Designing a minibinder against an EF0163 family protein

The surface that this binder covers on the EF0163 family protein of Enterococcus faecalis centers on a loop of mixed polar and nonpolar residues, bordered by helices and strands. Both the structures and the binding verdicts drawn from them are computed, not measured.

Target: TDFSLSESDSKAFSEERTRDTVSETTETSVKEMKVNNKELLQSFGEAYANYSSINDRNEKLKKLMTAECIKKNGIDVKTAVQLSSEGNVETVYQSGDNKYAVILTCKQSGRTIRVLLLASVKDGKISEMTYNTIKQEY

Starting binder, 64 residues: QTLKLSPGMSFKEVKRKTLKFMREYAGYKGGKKKEAEEIMYNILKNNEPEIFEKYESELEKLLQ

A model of the two together, with the target as the first chain:
Amino acid sequence: TDFSLSESDSKAFSEERTRDTVSETTETSVKEMKVNNKELLQSFGEAYANYSSINDRNEKLKKLMTAECIKKNGIDVKTAVQLSSEGNVETVYQSGDNKYAVILTCKQSGRTIRVLLLASVKDGKISEMTYNTIKQEY
Amino acid sequence: QTLKLSPGMSFKEVKRKTLKFMREYAGYKGGKKKEAEEIMYNILKNNEPEIFEKYESELEKLLQ
Repeated sequence: TDFSLSESDSKAFSEERTRDTVSETTETSVKEMKVNNKELLQSFGEAYANYSSINDRNEKLKKLMTAECIKKNGIDVKTAVQLSSEGNVETVYQSGDNKYAVILTCKQSGRTIRVLLLASVKDGKISEMTYNTIKQEY
Repeated sequence: QTLKLSPGMSFKEVKRKTLKFMREYAGYKGGKKKEAEEIMYNILKNNEPEIFEKYESELEKLLQ
């Protein structure tokens, strides 16, 4: 099945995945780490943009974060809030060594908002984060 | 345990319940007052957006 069914890079990826798999077995741990970090931030942004409830969001986010970051940002908190969100990751930008900026566009409660996530990565997990809503609805 | 806040709660009630939740259920052991206030800020910002929006000015003052 074509879960990444968009024609962009996801065609069962079987040919690209096969080549990627071979590349992975041939080495380049540094390259793999950088690619994995961008994939991590893509997944993090998708989880922040797409959820059926705050608890749903938090379950997905905590898999990508360090324990300290989860606690500092309250991601281990359960709440009764039923807010849902649909959105896309627009940009993943590496702003420094292990530092990233992610732009989201989300629709929540009938409003379209843009979100800036700033994040640090340590050992393949989000270790620091902040977010800000960018209100440009006019 | 579930943090249960309602939109009609006063800011004083929101702070009290959130800080109590932090101590009893999220494993937070007190440290500096500012650290606790930052975590409360983040809990509300990330998990209670309606309440956060209502009391954003008051919450920002805590961080000053």

The binder's L3, F21 and I43 gather around target V77. Its second helix presents N42, K45, N46 and N47, which hydrogen-bond to the target's backbone and side chains, and the adjoining E48 hydrogen-bonds to target T79. Each step makes one or two substitutions in the baseline, the best binder so far, and is compared with it.

1. What does T2→I + A26→G do? Predicted affinity falls sharply. T2 rests against target T79 and A26 grazes target K71, but neither replacement holds a steady contact, and the binder settles in a different pose. Isoleucine removes a hydroxyl and glycine loosens a loop, so either could be responsible. The baseline stays.

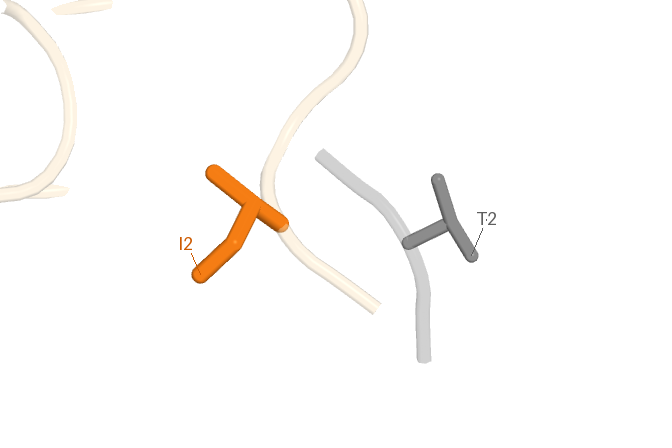
T2→I, with the old binder laid onto the new pose, the old side chain gray and the new one orange; target residues, blue in these close-ups, are too distant to be drawn. Throughout, dashed lines are the polar contacts of just the one model drawn; a bond that most other predictions lack is treated as absent in the text.

2. How does I39→F + E48→R fare? Computed binding goes down steeply, and the pair is dropped. I39 only brushes target K71 and K72, while E48 hydrogen-bonds to target T79. The variant has no reliable pose, so we cannot tell whether the bulkier ring or the reversed charge is to blame.

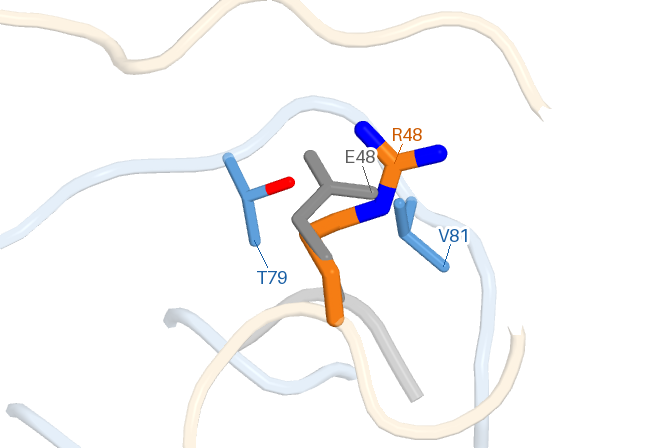
E48→R beside target T79 and V81.

3. What follows from L3→T? It is predicted to diminish binding greatly. L3 lies against target V77, and its backbone pairs with that of target K78, whereas the threonine variant cannot be placed with confidence. A shorter, more polar side chain probably covers the valine too poorly to hold the backbone pairing in place. Leucine stays.

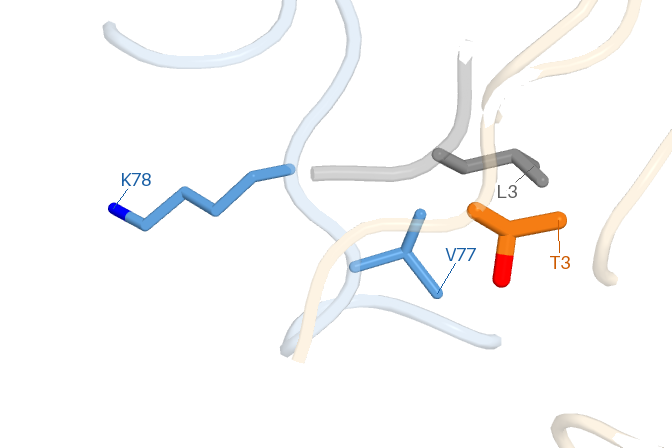
L3→T near target V77 and K78.

4. What is the effect of N42→Y? Predicted binding is reduced. N42 hydrogen-bonds to the backbone of target K72 and leans on target N73. Tyrosine instead meets target L116 and N132 in an altered pose. The ring apparently cannot stand in for the small amide, and the variant is set aside.

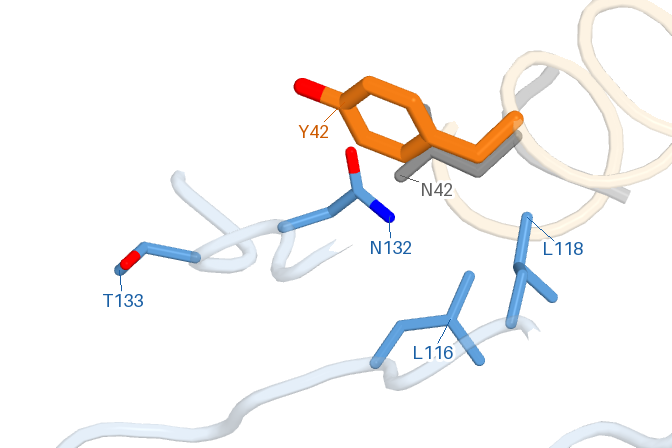
N42→Y, with the old binder laid onto the new pose, near target L116, L118, N132 and T133.

5. Where does N47→M lead? Predicted affinity falls a long way. N47 sits against target I54 and V77 while hydrogen-bonding to target N58 and the backbone of G74. Methionine could suit the nonpolar neighbors but cannot replace those bonds, which may be why no convincing pose emerges. Asparagine is retained.

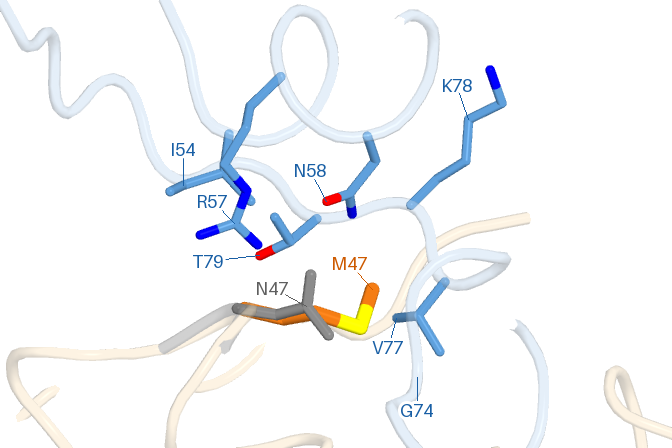
N47→M, laid onto the earlier pose, among target I54, R57, N58, G74 and V77.

6. What comes of L3→Y + E48→D? Computed binding goes down. Y3 preserves the contacts with target V77 and K78 and adds backbone hydrogen bonds with T79 and A80. D48 touches target V81 but gives up the glutamate's bond to T79. The binder's N47 gains a backbone bond to T79, while P49 takes over its contact with target I54. With so many exchanges, the contacts do not explain the decline, and neither substitution is kept.

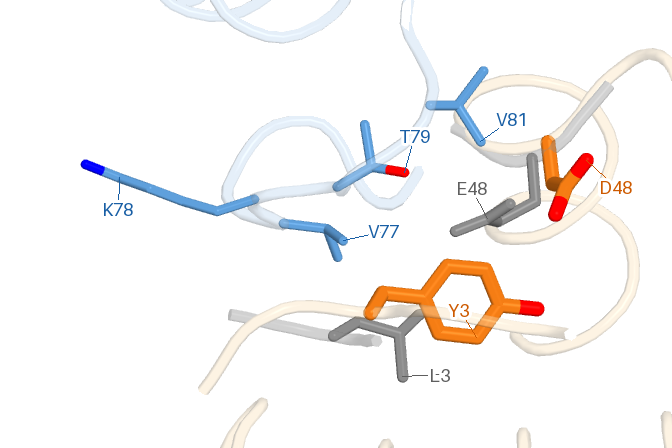
L3→Y + E48→D along target V77, K78, T79 and V81.

7. How about K45→M + N47→Q? The pair is predicted to diminish binding severely, and it yields no dependable pose. K45 lies along target Y131 and hydrogen-bonds to its backbone, which methionine's side chain cannot do. Glutamine preserves the amide of N47, but an extra carbon may carry it past target N58 and G74. Either could matter, and the baseline stands.

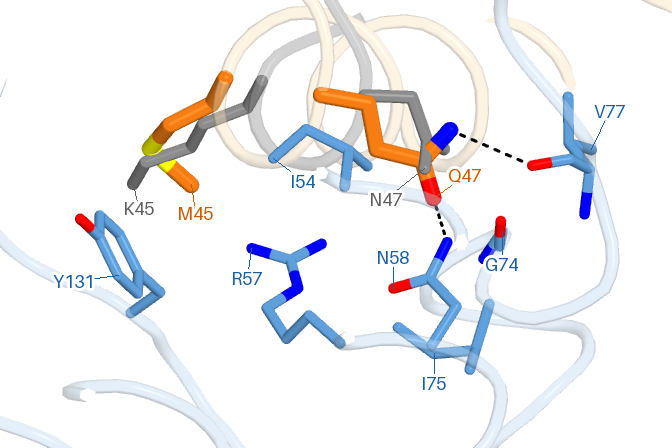
K45→M + N47→Q, with target Y131, I54, R57, N58 and G74.

8. What happens with L3→H? Predicted binding is much reduced, and the binder's placement becomes uncertain. Leucine's contacts with target V77 and K78 survived with tyrosine in step 6, so a ring can fit here. As with threonine, the likelier problem is too little nonpolar surface against the valine. Histidine is discarded.

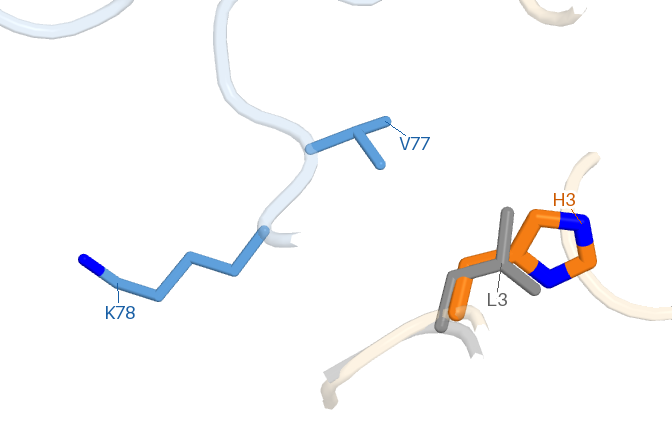
L3→H next to target V77 and K78.

9. What does F21→L + N42→E bring? Predicted affinity falls heavily, with no trustworthy pose, so the baseline is unchanged. Leucine offers target V77 less surface than F21 does. Glutamate, unlike N42, cannot donate a hydrogen bond to the backbone carbonyl of target K72. Their separate effects remain unknown.

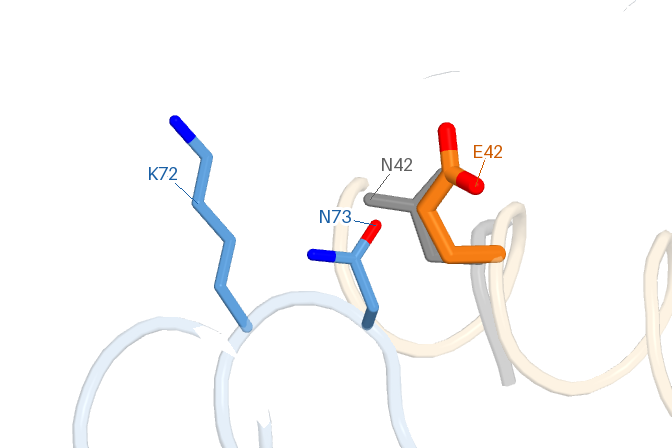
N42→E, laid onto the earlier pose, by target K72 and N73.

10. How does the design respond to E48→F? This substitution is predicted to boost binding. The hydrogen bond to target T79 gives way to a ring resting on both T79 and V81. Next door, the binder's N47 loses contact with target V77 but gains a hydrogen bond to R57. The threonine methyl and the valine seem to form a patch better served by nonpolar cover than by a carboxylate. F48 joins the baseline.

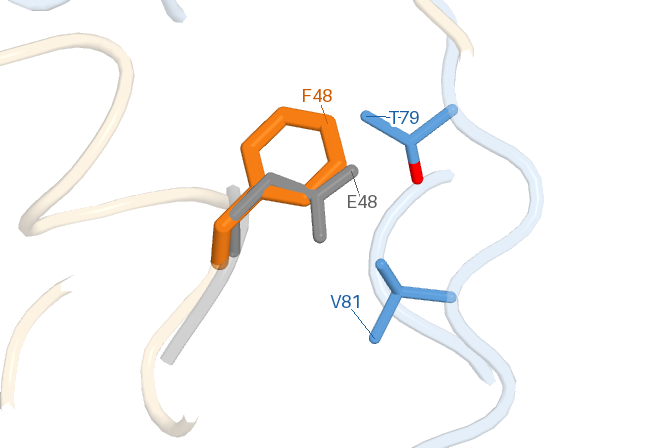
E48→F at target T79 and V81.

11. With F48 in place, what does N47→M do? Computed binding again goes far down. N47 now touches target I54 and T79 and hydrogen-bonds to R57, N58 and the G74 backbone. The methionine variant has no credible pose, suggesting that the neighboring ring cannot make up for the missing amide. N47 stays.

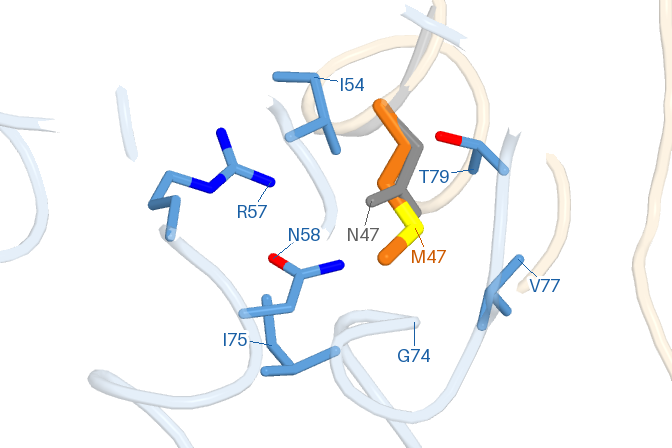
N47→M, laid onto the earlier pose, with target I54, R57, N58, G74 and T79.

12. What results from A26→L + N47→D? Predicted binding is drastically reduced, and no pose is well supported. A26 skims target K71 and D76, where leucine might be cramped. Aspartate matches the shape of N47 and could attract target R57, but it lacks the donor group that a bond to the G74 carbonyl needs. The two effects cannot be separated, and both substitutions are dropped.

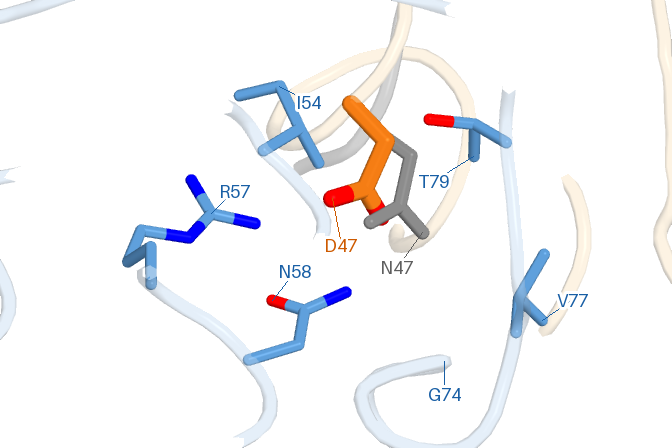
N47→D, laid onto the earlier pose, facing target I54, R57, N58 and G74.

13. What is the outcome of V14→I + Y25→K? Predicted affinity rises. Y25 has no lasting target contact, whereas K25 forms a salt bridge with target D76 and hydrogen-bonds to its backbone. Position 14, in the first helix, has no steady target contact before or after. The charge pairing is a plausible cause, although I14 could help from within the binder. Both carry forward.

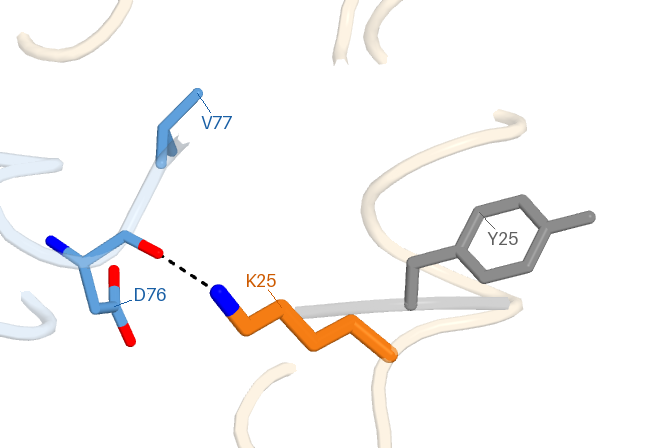
Y25→K near target D76 and V77.

14. How does K45→I + N47→S turn out? Computed binding goes down. I45 still lies on target Y131 but lacks the lysine's hydrogen bonds to that residue's backbone and to N132. S47 only grazes the target residues that N47 engages, probably because it is too short. A new contact between the binder's I39 and target K72 evidently does not compensate, and the pair is left behind.

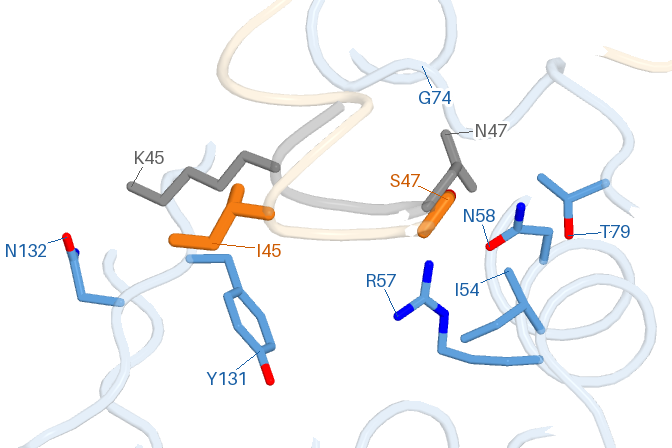
K45→I + N47→S, with target Y131, N132, I54, R57, N58 and G74.

15. What changes with G31→L + K33→A? Predicted binding is improved. Neither original residue has a steady target contact, nor does A33, and L31 just brushes target K71. However, the binder's Y28 gains a hydrogen bond to the K71 backbone. Replacing a flexible glycine may settle this loop, and alanine may steady the start of the second helix, so the effect could be indirect. Both enter the baseline.

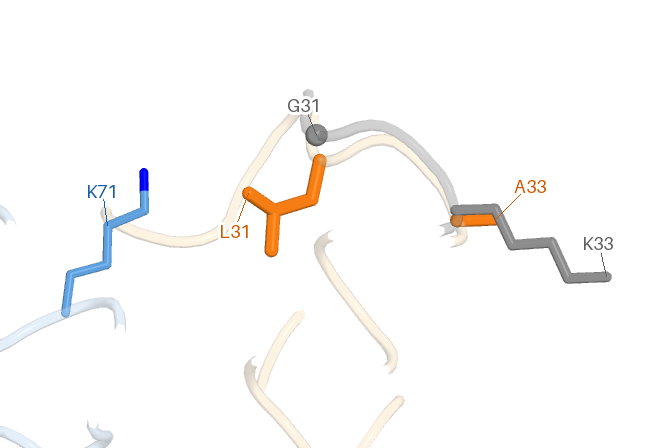
G31→L + K33→A, with target K71.

16. What does F21→M do? Predicted binding is essentially unchanged. Methionine rests on target V77 as phenylalanine does, although the binder's G27 loses a backbone hydrogen bond to target K71. A flexible nonpolar chain seems able to do the ring's job. With nothing gained, F21 remains.

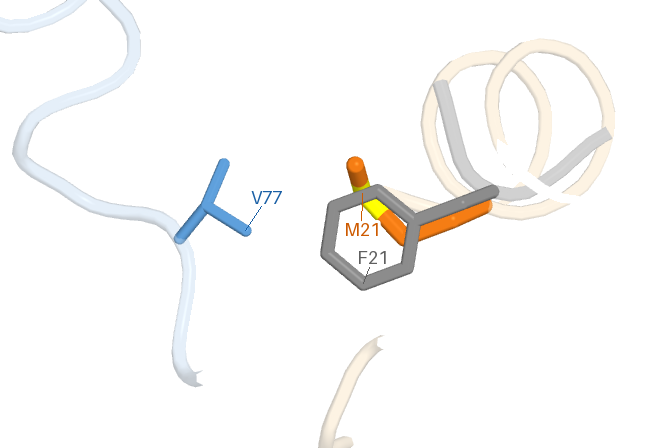
F21→M against target V77.

17. What follows from K45→V? Predicted affinity falls. K45 hydrogen-bonds to target N132 and the Y131 backbone, while valine makes only glancing contact with Y131. This single substitution suggests that the lysine's reach and amino group matter, in keeping with the paired methionine and isoleucine results. Lysine is kept.

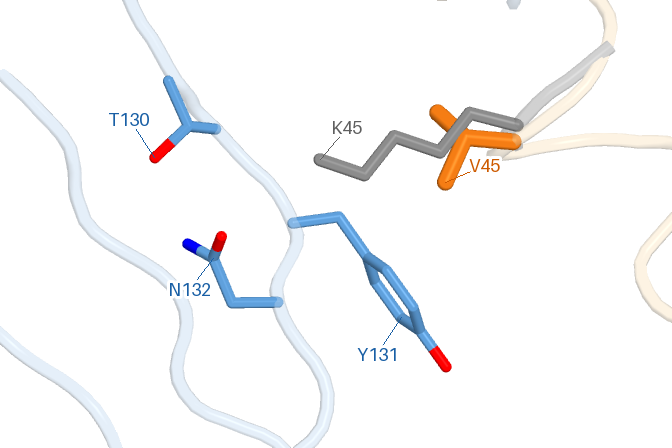
K45→V beside target T130, Y131 and N132.

18. How does F48→P fare? It is predicted to diminish binding sharply. Proline keeps the contact with target V81 but not with T79. The binder's N46 also loses its bond to the target N73 backbone, and N47 loses both its contact with I54 and its bond to R57. Proline's constrained backbone probably distorts the end of the helix that positions these asparagines. F48 stays.

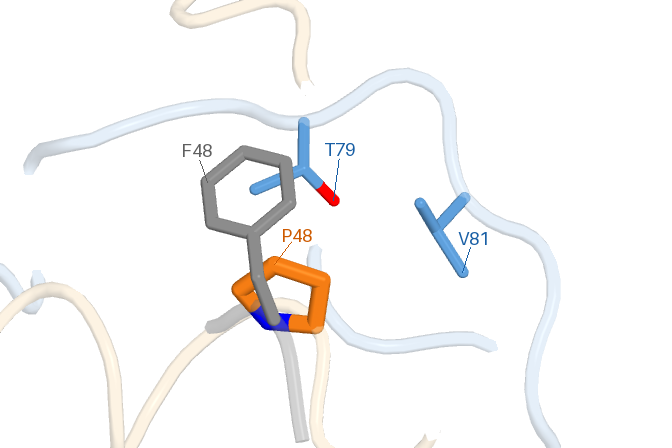
F48→P at target T79 and V81.

The best design is the baseline from step 15, carrying V14→I + Y25→K + G31→L + K33→A + E48→F. Its predicted binding is far better than that of the starting binder, and its interface is modelled with confidence.

Final binder: QTLKLSPGMSFKEIKRKTLKFMREKAGYKGLKAKEAEEIMYNILKNNFPEIFEKYESELEKLLQ

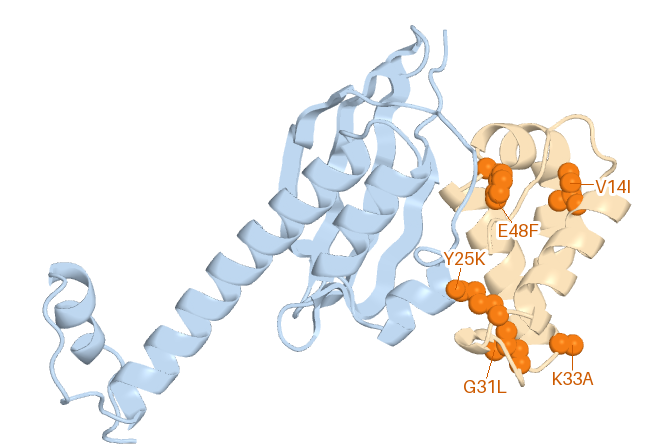
The final complex, with the target pale blue, the binder pale orange and the side chains that differ from the start as orange spheres.

On this target, the predictions favor nonpolar cover for the central loop, with well-placed hydrogen bonds beside it. Target V77 is covered by binder L3, F21 and I43. Leucine does best among the residues tried at position 3, where the backbone pairs with target K78, and methionine serves about as well as phenylalanine at 21. Target T79 and V81 favor phenylalanine over glutamate at binder position 48, with T2 also resting on T79.

The polar side favors keeping the binder's amides. N47 bonds to target R57, N58 and G74, and every variant replacing it has lower predicted binding. N42 bonds to the target K72 backbone, and N46, never substituted, bonds to target Y48, R57 and N73. Binder position 45 favors a lysine that reaches target Y131 and N132. The binder's K25, G27 and Y28 engage target D76 and K71, though the final model shows K25 simply touching D76, so its salt bridge is uncertain.

The predictions argue against threonine or histidine at binder position 3, tyrosine at 42, short nonpolar side chains at 45, proline at 48, and giving up the asparagine at 47.